The target was a thermonuclease family protein from Bacillaceae.

Target sequence: MIRDNNVRSVFVTRVIDGDTFAGNLYLLSNEIQFHDQRFRLYGVDTPEHGEAGYNEATEFLRKVIEEKVVFAHIAGKDSFGRWLVHVHTEHSERSINDNLLLRGLAVPYEG

Starting minibinder: QISRKDLRKIGEKLLEEAKNEKANEIYEQAEKQNIEVLVRVKDEGSGELKVYRIPFKELVEEMEKVREELEQ

A model of the two together, with the target as the first chain:
């Protein structure tokens, strides 16, 4: 059940790159679904296609979240219509955002 | 076509959740961008799970109707 702390369940349908994914955002204990939404991991920047580390960051994220339910803390929405999120998996104390930084797959993104 | 009764129930649940300021921010963003939602409702007669595709704005409108009725 989703709590009042602004943490929502997301079913990840597709990882786009190391800091961006698509999924379905759920409200009211899955009674309502915002279908086919885009999400960006807040506070991190992963390599773009063609840059060193792109494949590593993208494959890490895909392995951890693709076709799985994750828990997103919504921090906002950007001008491109993406939900800005901090993401946790069910069994992780540390966010995926932080794991990307700790593994050297992303750099901090200011703003 | 979702029934008025089921639409009303969802509006009531959204109103309860909207007491949380962060939930309101999500509602505002979704309404502003004209997001359509999938709504899951169990049909009382048949027991079947029915899914409706509805503009989120319609759910917000129902929530606001509930709020107005309770405040009067």
């Amino acid at each position: 059940m989703i709590r009042d702390n602004n943490v929502r369940s997301v079913f990840v349908t597709r990882v786009i790159d190391g800091d961006t994914f698509a999924g379905n955002l759920y409200l009211l204990s899955n009674e309502i679904q915002f279908h086919d939404q885009r999400f960006r991991l807040y506070g991190v920047d992963t390599p773009e296609h063609g840059e060193a580390g792109y494949n590593e960051a993208t494959e890490f994220l895909r392995k951890v979240i693709e076709e799985k339910v994750v828990f997103a803390h919504i921090a906002g929405k950007d001008s491109f219509g993406r939900w800005l999120v901090h993401v946790h998996t069910e069994h992780s104390e540390r966010s995926i955002n932080d794991n990307l930084l700790l593994r050297g797959l992303a750099v901090p993104y200011e703003g | 076509q979702i029934s008025r009764k089921d639409l009303r129930k969802i509006g009531e649940k959204l109103l309860e959740e909207a007491k949380n300021e962060k939930a309101n921010e999500i509602y505002e963003q979704a309404e502003k961008q004209n997001i359509e939602v999938l709504v899951r409702v169990k049909d009382e007669g048949s027991g079947e799970l029915k899914v409706y595709r509805i503009p989120f704005k319609e759910l917000v409108e129902e929530m606001e109707k509930v709020r107005e009725e309770l405040e009067q």

Every structure and binding effect described here was computed, not measured.

## Variant 1

The binder received Lys9Arg and Glu36Ile. Lys9 had no lasting target contact, and Glu36 only grazed target residues 33 to 35. Predicted affinity improved over the starting design, making this the incumbent. Arg9 formed a salt bridge with target Glu31, a plausible source of the gain, while Ile36 made no persistent contact.

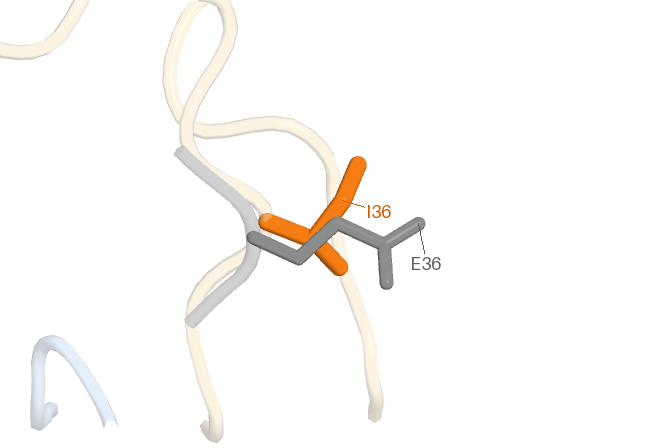
Glu36Ile, with the old side chain gray and the new one orange; target residues, blue in the close-ups, are too distant to appear here. Each close-up shows one of several predicted models, with close polar atoms joined by dashes; the discussion ignores those that don't recur across predictions.

## Variant 2

Ile26Val, Val37Ala and Leu38Glu changed residues that met target Ile74 and Trp83, Phe34, and Gln33 and His35, respectively. Together they greatly improved predicted binding and were carried forward. The smaller Val26 and Ala37 kept their partners. Glu38 preserved the backbone pairing with target Gln33 and added a hydrogen bond to His35, so a polar residue may suit this strand position.

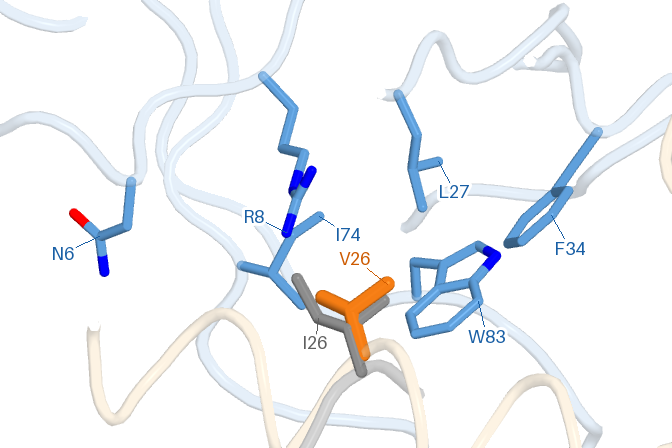
Ile26Val among target Phe34, Ile74 and Trp83.

## Variant 3

Next came Leu14Asn, Lys22Asp and Glu25Arg. Leu14 had rested against target Leu28 and Lys22 against Asn6, while Glu25 was free. The complex was predicted to form far less readily. Asp22 and Arg25 hydrogen-bonded to target His73 and the Ile74 backbone, but binder residues 10, 13 and 14 all lost Leu28. The new polar contacts probably could not repay that hydrophobic loss.

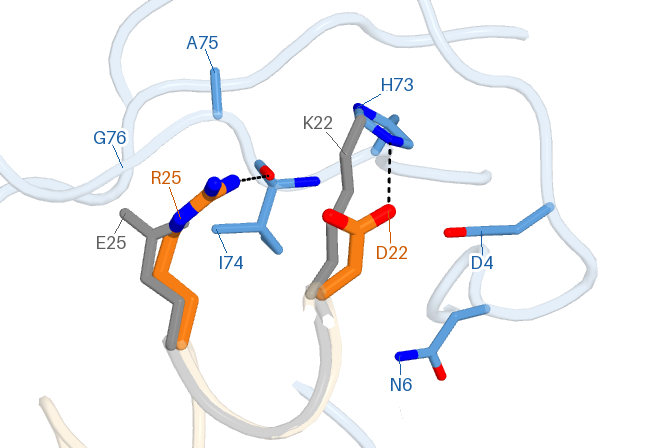
Lys22Asp and Glu25Arg near target His73, Ile74 and Ala75.

## Variant 4

Gln33Lys and Ile35Val altered the binder's contacts with target Lys77 and Phe34. The outcome was a loss of predicted binding. Both contacts survived, so they did not explain it, though facing lysines might repel and valine offers less surface to an aromatic ring.

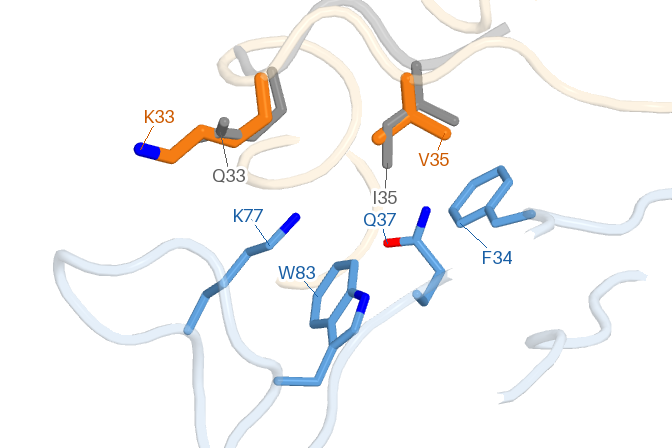
Ile35Val and Gln33Lys beside target Phe34 and Lys77.

## Variant 5

This variant combined Leu14Phe, Glu38Leu and Phe56Tyr. Leu14 had touched target Leu28, Glu38 had bonded to His35, and Phe56 had lain against Leu27 and Phe34. The set was predicted to strongly disfavor complex formation. Phe14 added target Ile32, but Leu38 could not bond to His35 and Tyr56 lost Leu27. Binder Ile10 and Leu59 also lost contacts, suggesting that the bulkier rings fitted poorly.

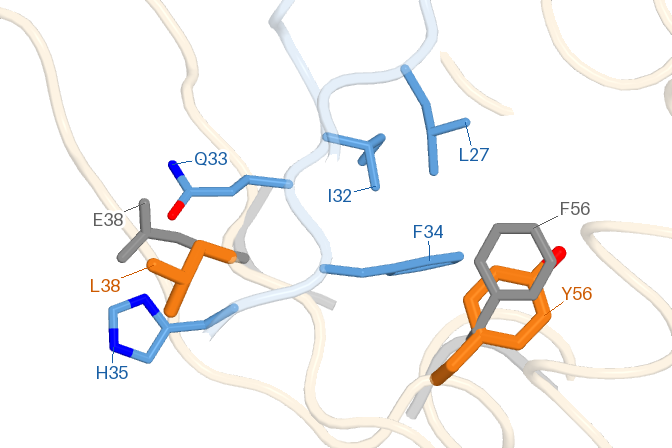
Glu38Leu and Phe56Tyr near target Leu27, Phe34 and His35.

## Variant 6

Leu14Met, Glu17Asp and Lys22Ile replaced two neighbors of target Leu28, with Glu17 also salt-bridged to Arg8, and one neighbor of Asn6. Modelled affinity fell below the incumbent's. Met14 and Asp17 kept their contacts, and Ile22 moved to target Ile74. Binder Ile10 lost target Leu28 and Glu31, perhaps reflecting a less snug first helix.

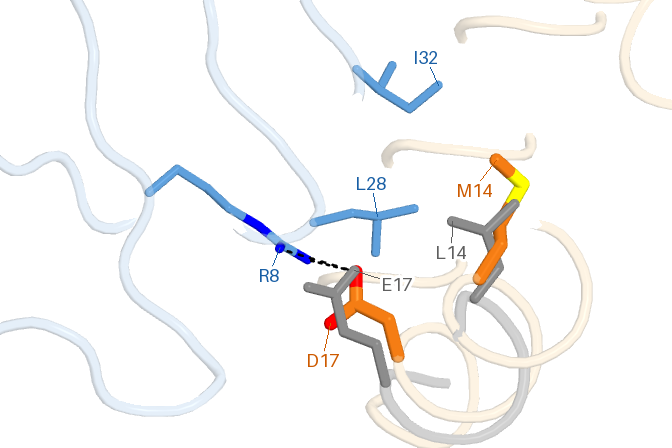
Glu17Asp and Leu14Met by target Arg8, Leu28 and Ile32.

## Variant 7

The mutations were Ile10Leu, Lys22Glu and Val26Ile. Ile10 had contacted target Leu28 and Glu31, Lys22 Asn6, and Val26 Ile74 and Trp83. They had essentially no effect on predicted binding, and the incumbent stayed. Leu10 lost target Leu28, while Glu22 bonded to the Ile74 backbone and Ile26 reached Arg8. Either branched residue seemed acceptable at position 26.

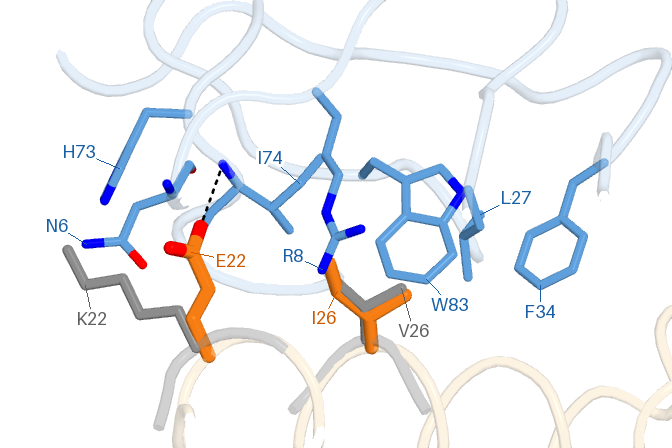
Val26Ile and Lys22Glu near target Arg8, Ile74 and Trp83.

## Variant 8

Arg40Glu changed a residue whose backbone paired with target Glu31, while Phe56Trp and Leu59Phe enlarged those against Leu27 and Phe34, and Ile32. The modelled complex formed less readily. The backbone pairing held, but Glu40 put an acid beside an acid, and Trp56 traded target Leu27 for Ile32. Either could have hurt.

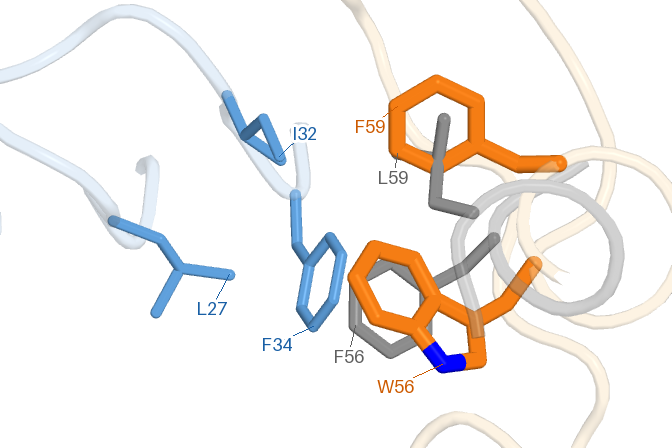
Phe56Trp and Leu59Phe by target Leu27, Ile32 and Phe34.

## Variant 9

Asn20His, Glu25Asp and Gln33Glu followed. Asn20 had brushed target residues 4 to 6, Glu25 had no stable partner, and Gln33 lay against Lys77. The result was no real change in predicted binding, so none was kept. His20 gained a backbone hydrogen bond to target Asn5, and Asp25 skimmed Asn6. Glu33 stayed against Lys77 without a salt bridge, which may be why its charge brought no evident benefit.

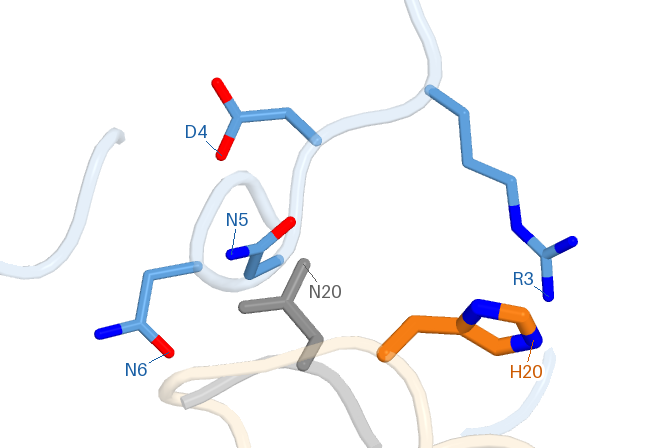
Asn20His beside target Asp4, Asn5 and Asn6.

## Variant 10

Glu17Asp came with Ala23Met and Glu25Leu. Glu17 had engaged target Arg8 and Leu28, Ala23 had grazed Arg8, and Glu25 was unengaged. The trio likely favored complex formation, according to the prediction, and became the incumbent. Leu25 settled against target Arg3, Ile74, Ala75 and Gly76. Asp17 kept its partners and added hydrogen bonds to Asn6, while Met23 found no steady contact. Since Glu17Asp had also appeared in a weaker variant, the newly covered surface under Leu25 was the more appealing explanation, though it was never tested alone.

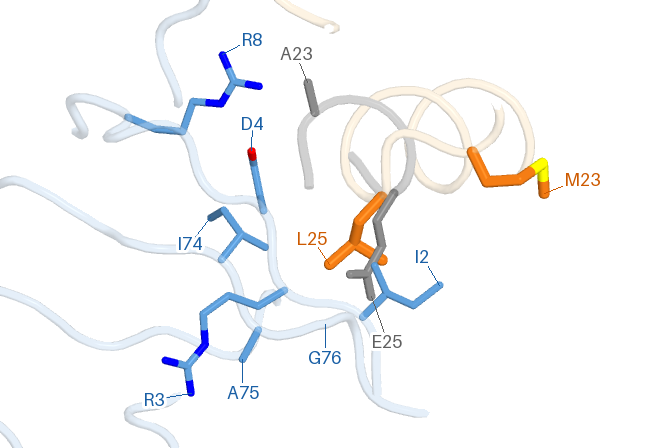
Glu25Leu and Ala23Met near target Arg3, Ile74, Ala75 and Gly76.

## Variant 11

Val26His and Gln33Ser replaced the residues touching target Asp4, Ile74 and Trp83, and Lys77. Computed affinity diminished relative to the incumbent. His26 exchanged target Asp4 for Arg8, Ser33 hardly reached Lys77, and binder Leu25 lost Ala75 and Gly76. A polar ring may have sat badly in this largely hydrophobic site.

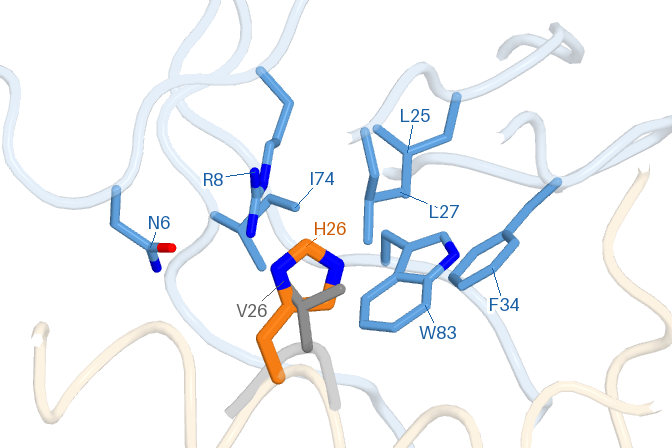
Val26His among target Arg8, Ile74 and Trp83.

## Variant 12

Glu38Gln and Leu59Phe altered the hydrogen bond partner of target His35 and a neighbor of Ile32. Predicted binding was about unchanged, and the incumbent remained. Phe59 still met target Ile32, and Gln38 kept its backbone pairing but lost the His35 bond. That bond therefore looked dispensable, and polarity may have mattered more than charge.

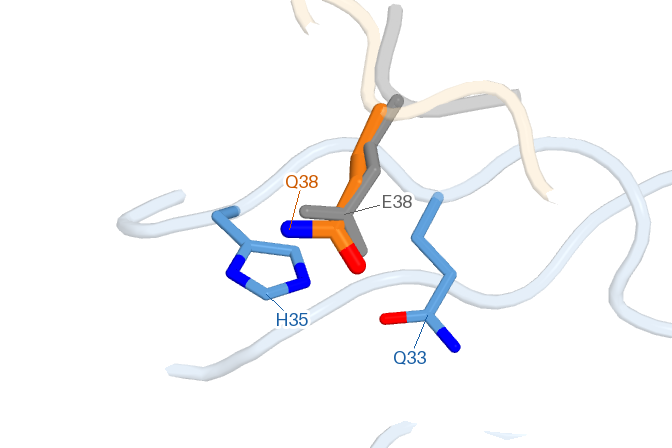
Glu38Gln beside target Gln33 and His35.

## Variant 13

Here the binder took Val26Tyr, Gln33Met and Phe56Gln. Val26 had met target Asp4, Ile74 and Trp83, Gln33 Lys77, and Phe56 Leu27 and Phe34. The complex was expected to form much less readily. The binder repositioned, with Tyr26 leaving target Ile74, Met33 leaving Lys77, and Gln56 losing Leu27 while bonding to Gln37. Excess bulk at 26 and lost hydrophobic surface at 56 were both plausible causes.

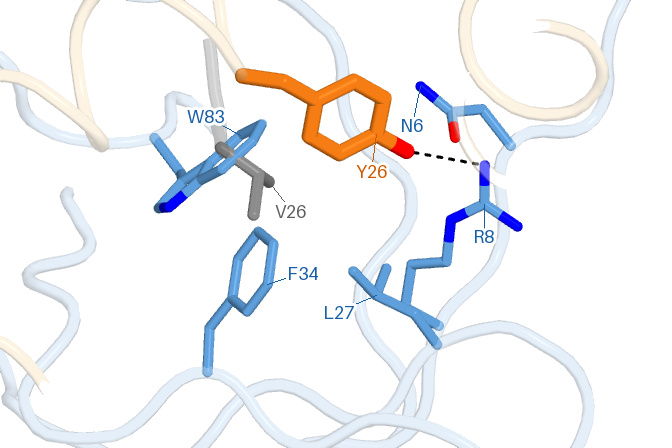
Val26Tyr near target Leu27 and Trp83, with the old binder overlaid on the new pose.

## Variant 14

Lys22Ile and Ile35Val were paired. Lys22 now had no consistent contact, and Ile35 leaned on target Phe34. The computed outcome was a loss of binding. Ile22 reached target Asn6 and Ile74, and Val35 kept Phe34, but the binder's first helix shed contacts with Leu28, Glu31 and Ile32. Both mutations had appeared in earlier weaker variants, so neither could be singled out.

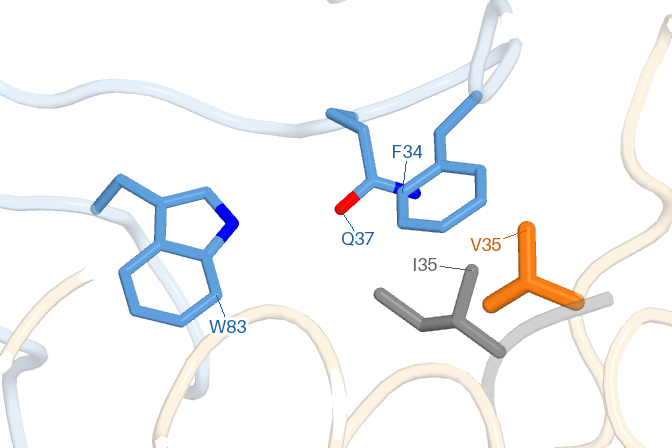
Ile35Val near target Phe34, Gln37 and Trp83.

## Variant 15

Arg9Glu and Asp17Tyr replaced the salt bridge partners of target Glu31 and Arg8, and Phe56Ile the ring against Leu27 and Phe34. The combination was predicted to heavily disfavor complex formation. Both bridges vanished, as did the bonds from position 17 to target Asn6. Ile56 kept only Phe34, and the binder sat differently, probably for want of these anchors.

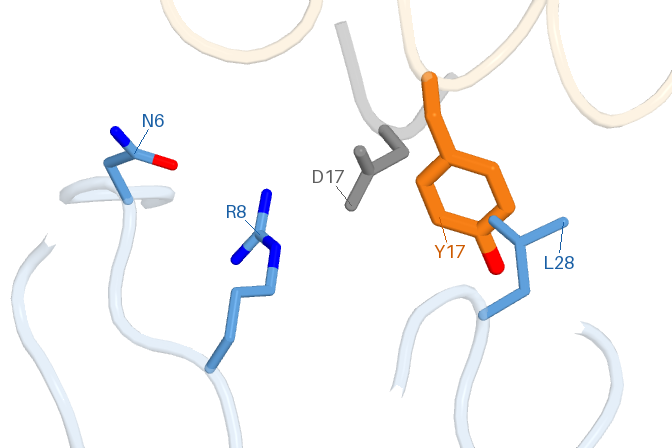
Asp17Tyr by target Asn6, Arg8 and Leu28.

## Variant 16

Arg9Val and Arg40Ile replaced arginines contacting target Glu31, and Phe56Tyr again changed the neighbor of Leu27 and Phe34. Predicted affinity dropped far below the incumbent's. The binder moved, Val9 lost the salt bridge, Ile40 retained only its backbone pairing, and Tyr56 again missed target Leu27. Removing positive charge around Glu31 probably contributed.

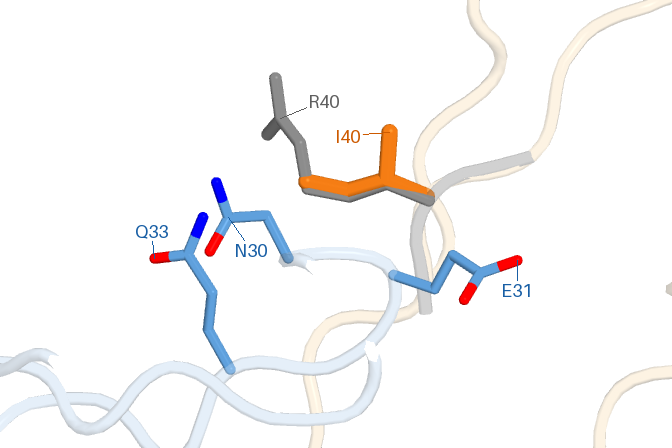
Arg40Ile beside target Asn30, Glu31 and Gln33.

## What the predictions favor

Variant 10 was the best design, with a confidently modelled interface and far better predicted binding than the start. It carried Lys9Arg, Glu17Asp, Ala23Met, Glu25Leu, Ile26Val, Glu36Ile, Val37Ala and Leu38Glu.

Final sequence: QISRKDLRRIGEKLLEDAKNEKMNLVYEQAEKQNIIAEVRVKDEGSGELKVYRIPFKELVEEMEKVREELEQ

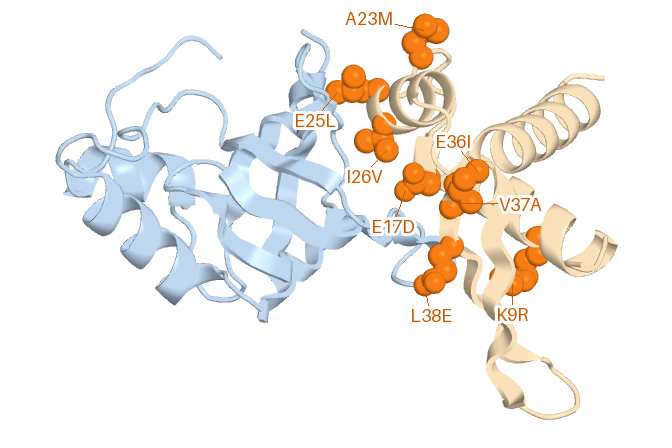
The final complex, with the target pale blue, the binder pale orange and the mutated side chains as orange spheres.

Mutations always came in groups, so preferences at single positions are inferences. The predictions favored hydrophobic cover for target Leu27, Leu28, Ile32 and Phe34, supplied by binder Ile10, Leu14, Ile35, Phe56 and Leu59, with alanine sufficient at 37. Every replacement of Phe56 lost target Leu27 and came in a weaker variant. Around target Ile74 and Trp83, they favored leucine at binder position 25 and valine or isoleucine at 26.

Among polar contacts, they favored binder Arg9, Lys13 and Arg40 around target Glu31, an acid at 17 facing target Arg8, and glutamine or glutamate at 33 beside target Lys77. The binder strand paired through residues 38 and 40 with target Gln33 and Glu31, and glutamate or glutamine suited 38.

The changes to avoid, judging by the predictions, were replacing Leu14 or Phe56, putting a ring at 26, shortening Ile35, placing isoleucine at 22, and removing the charges that face target Glu31 and Arg8.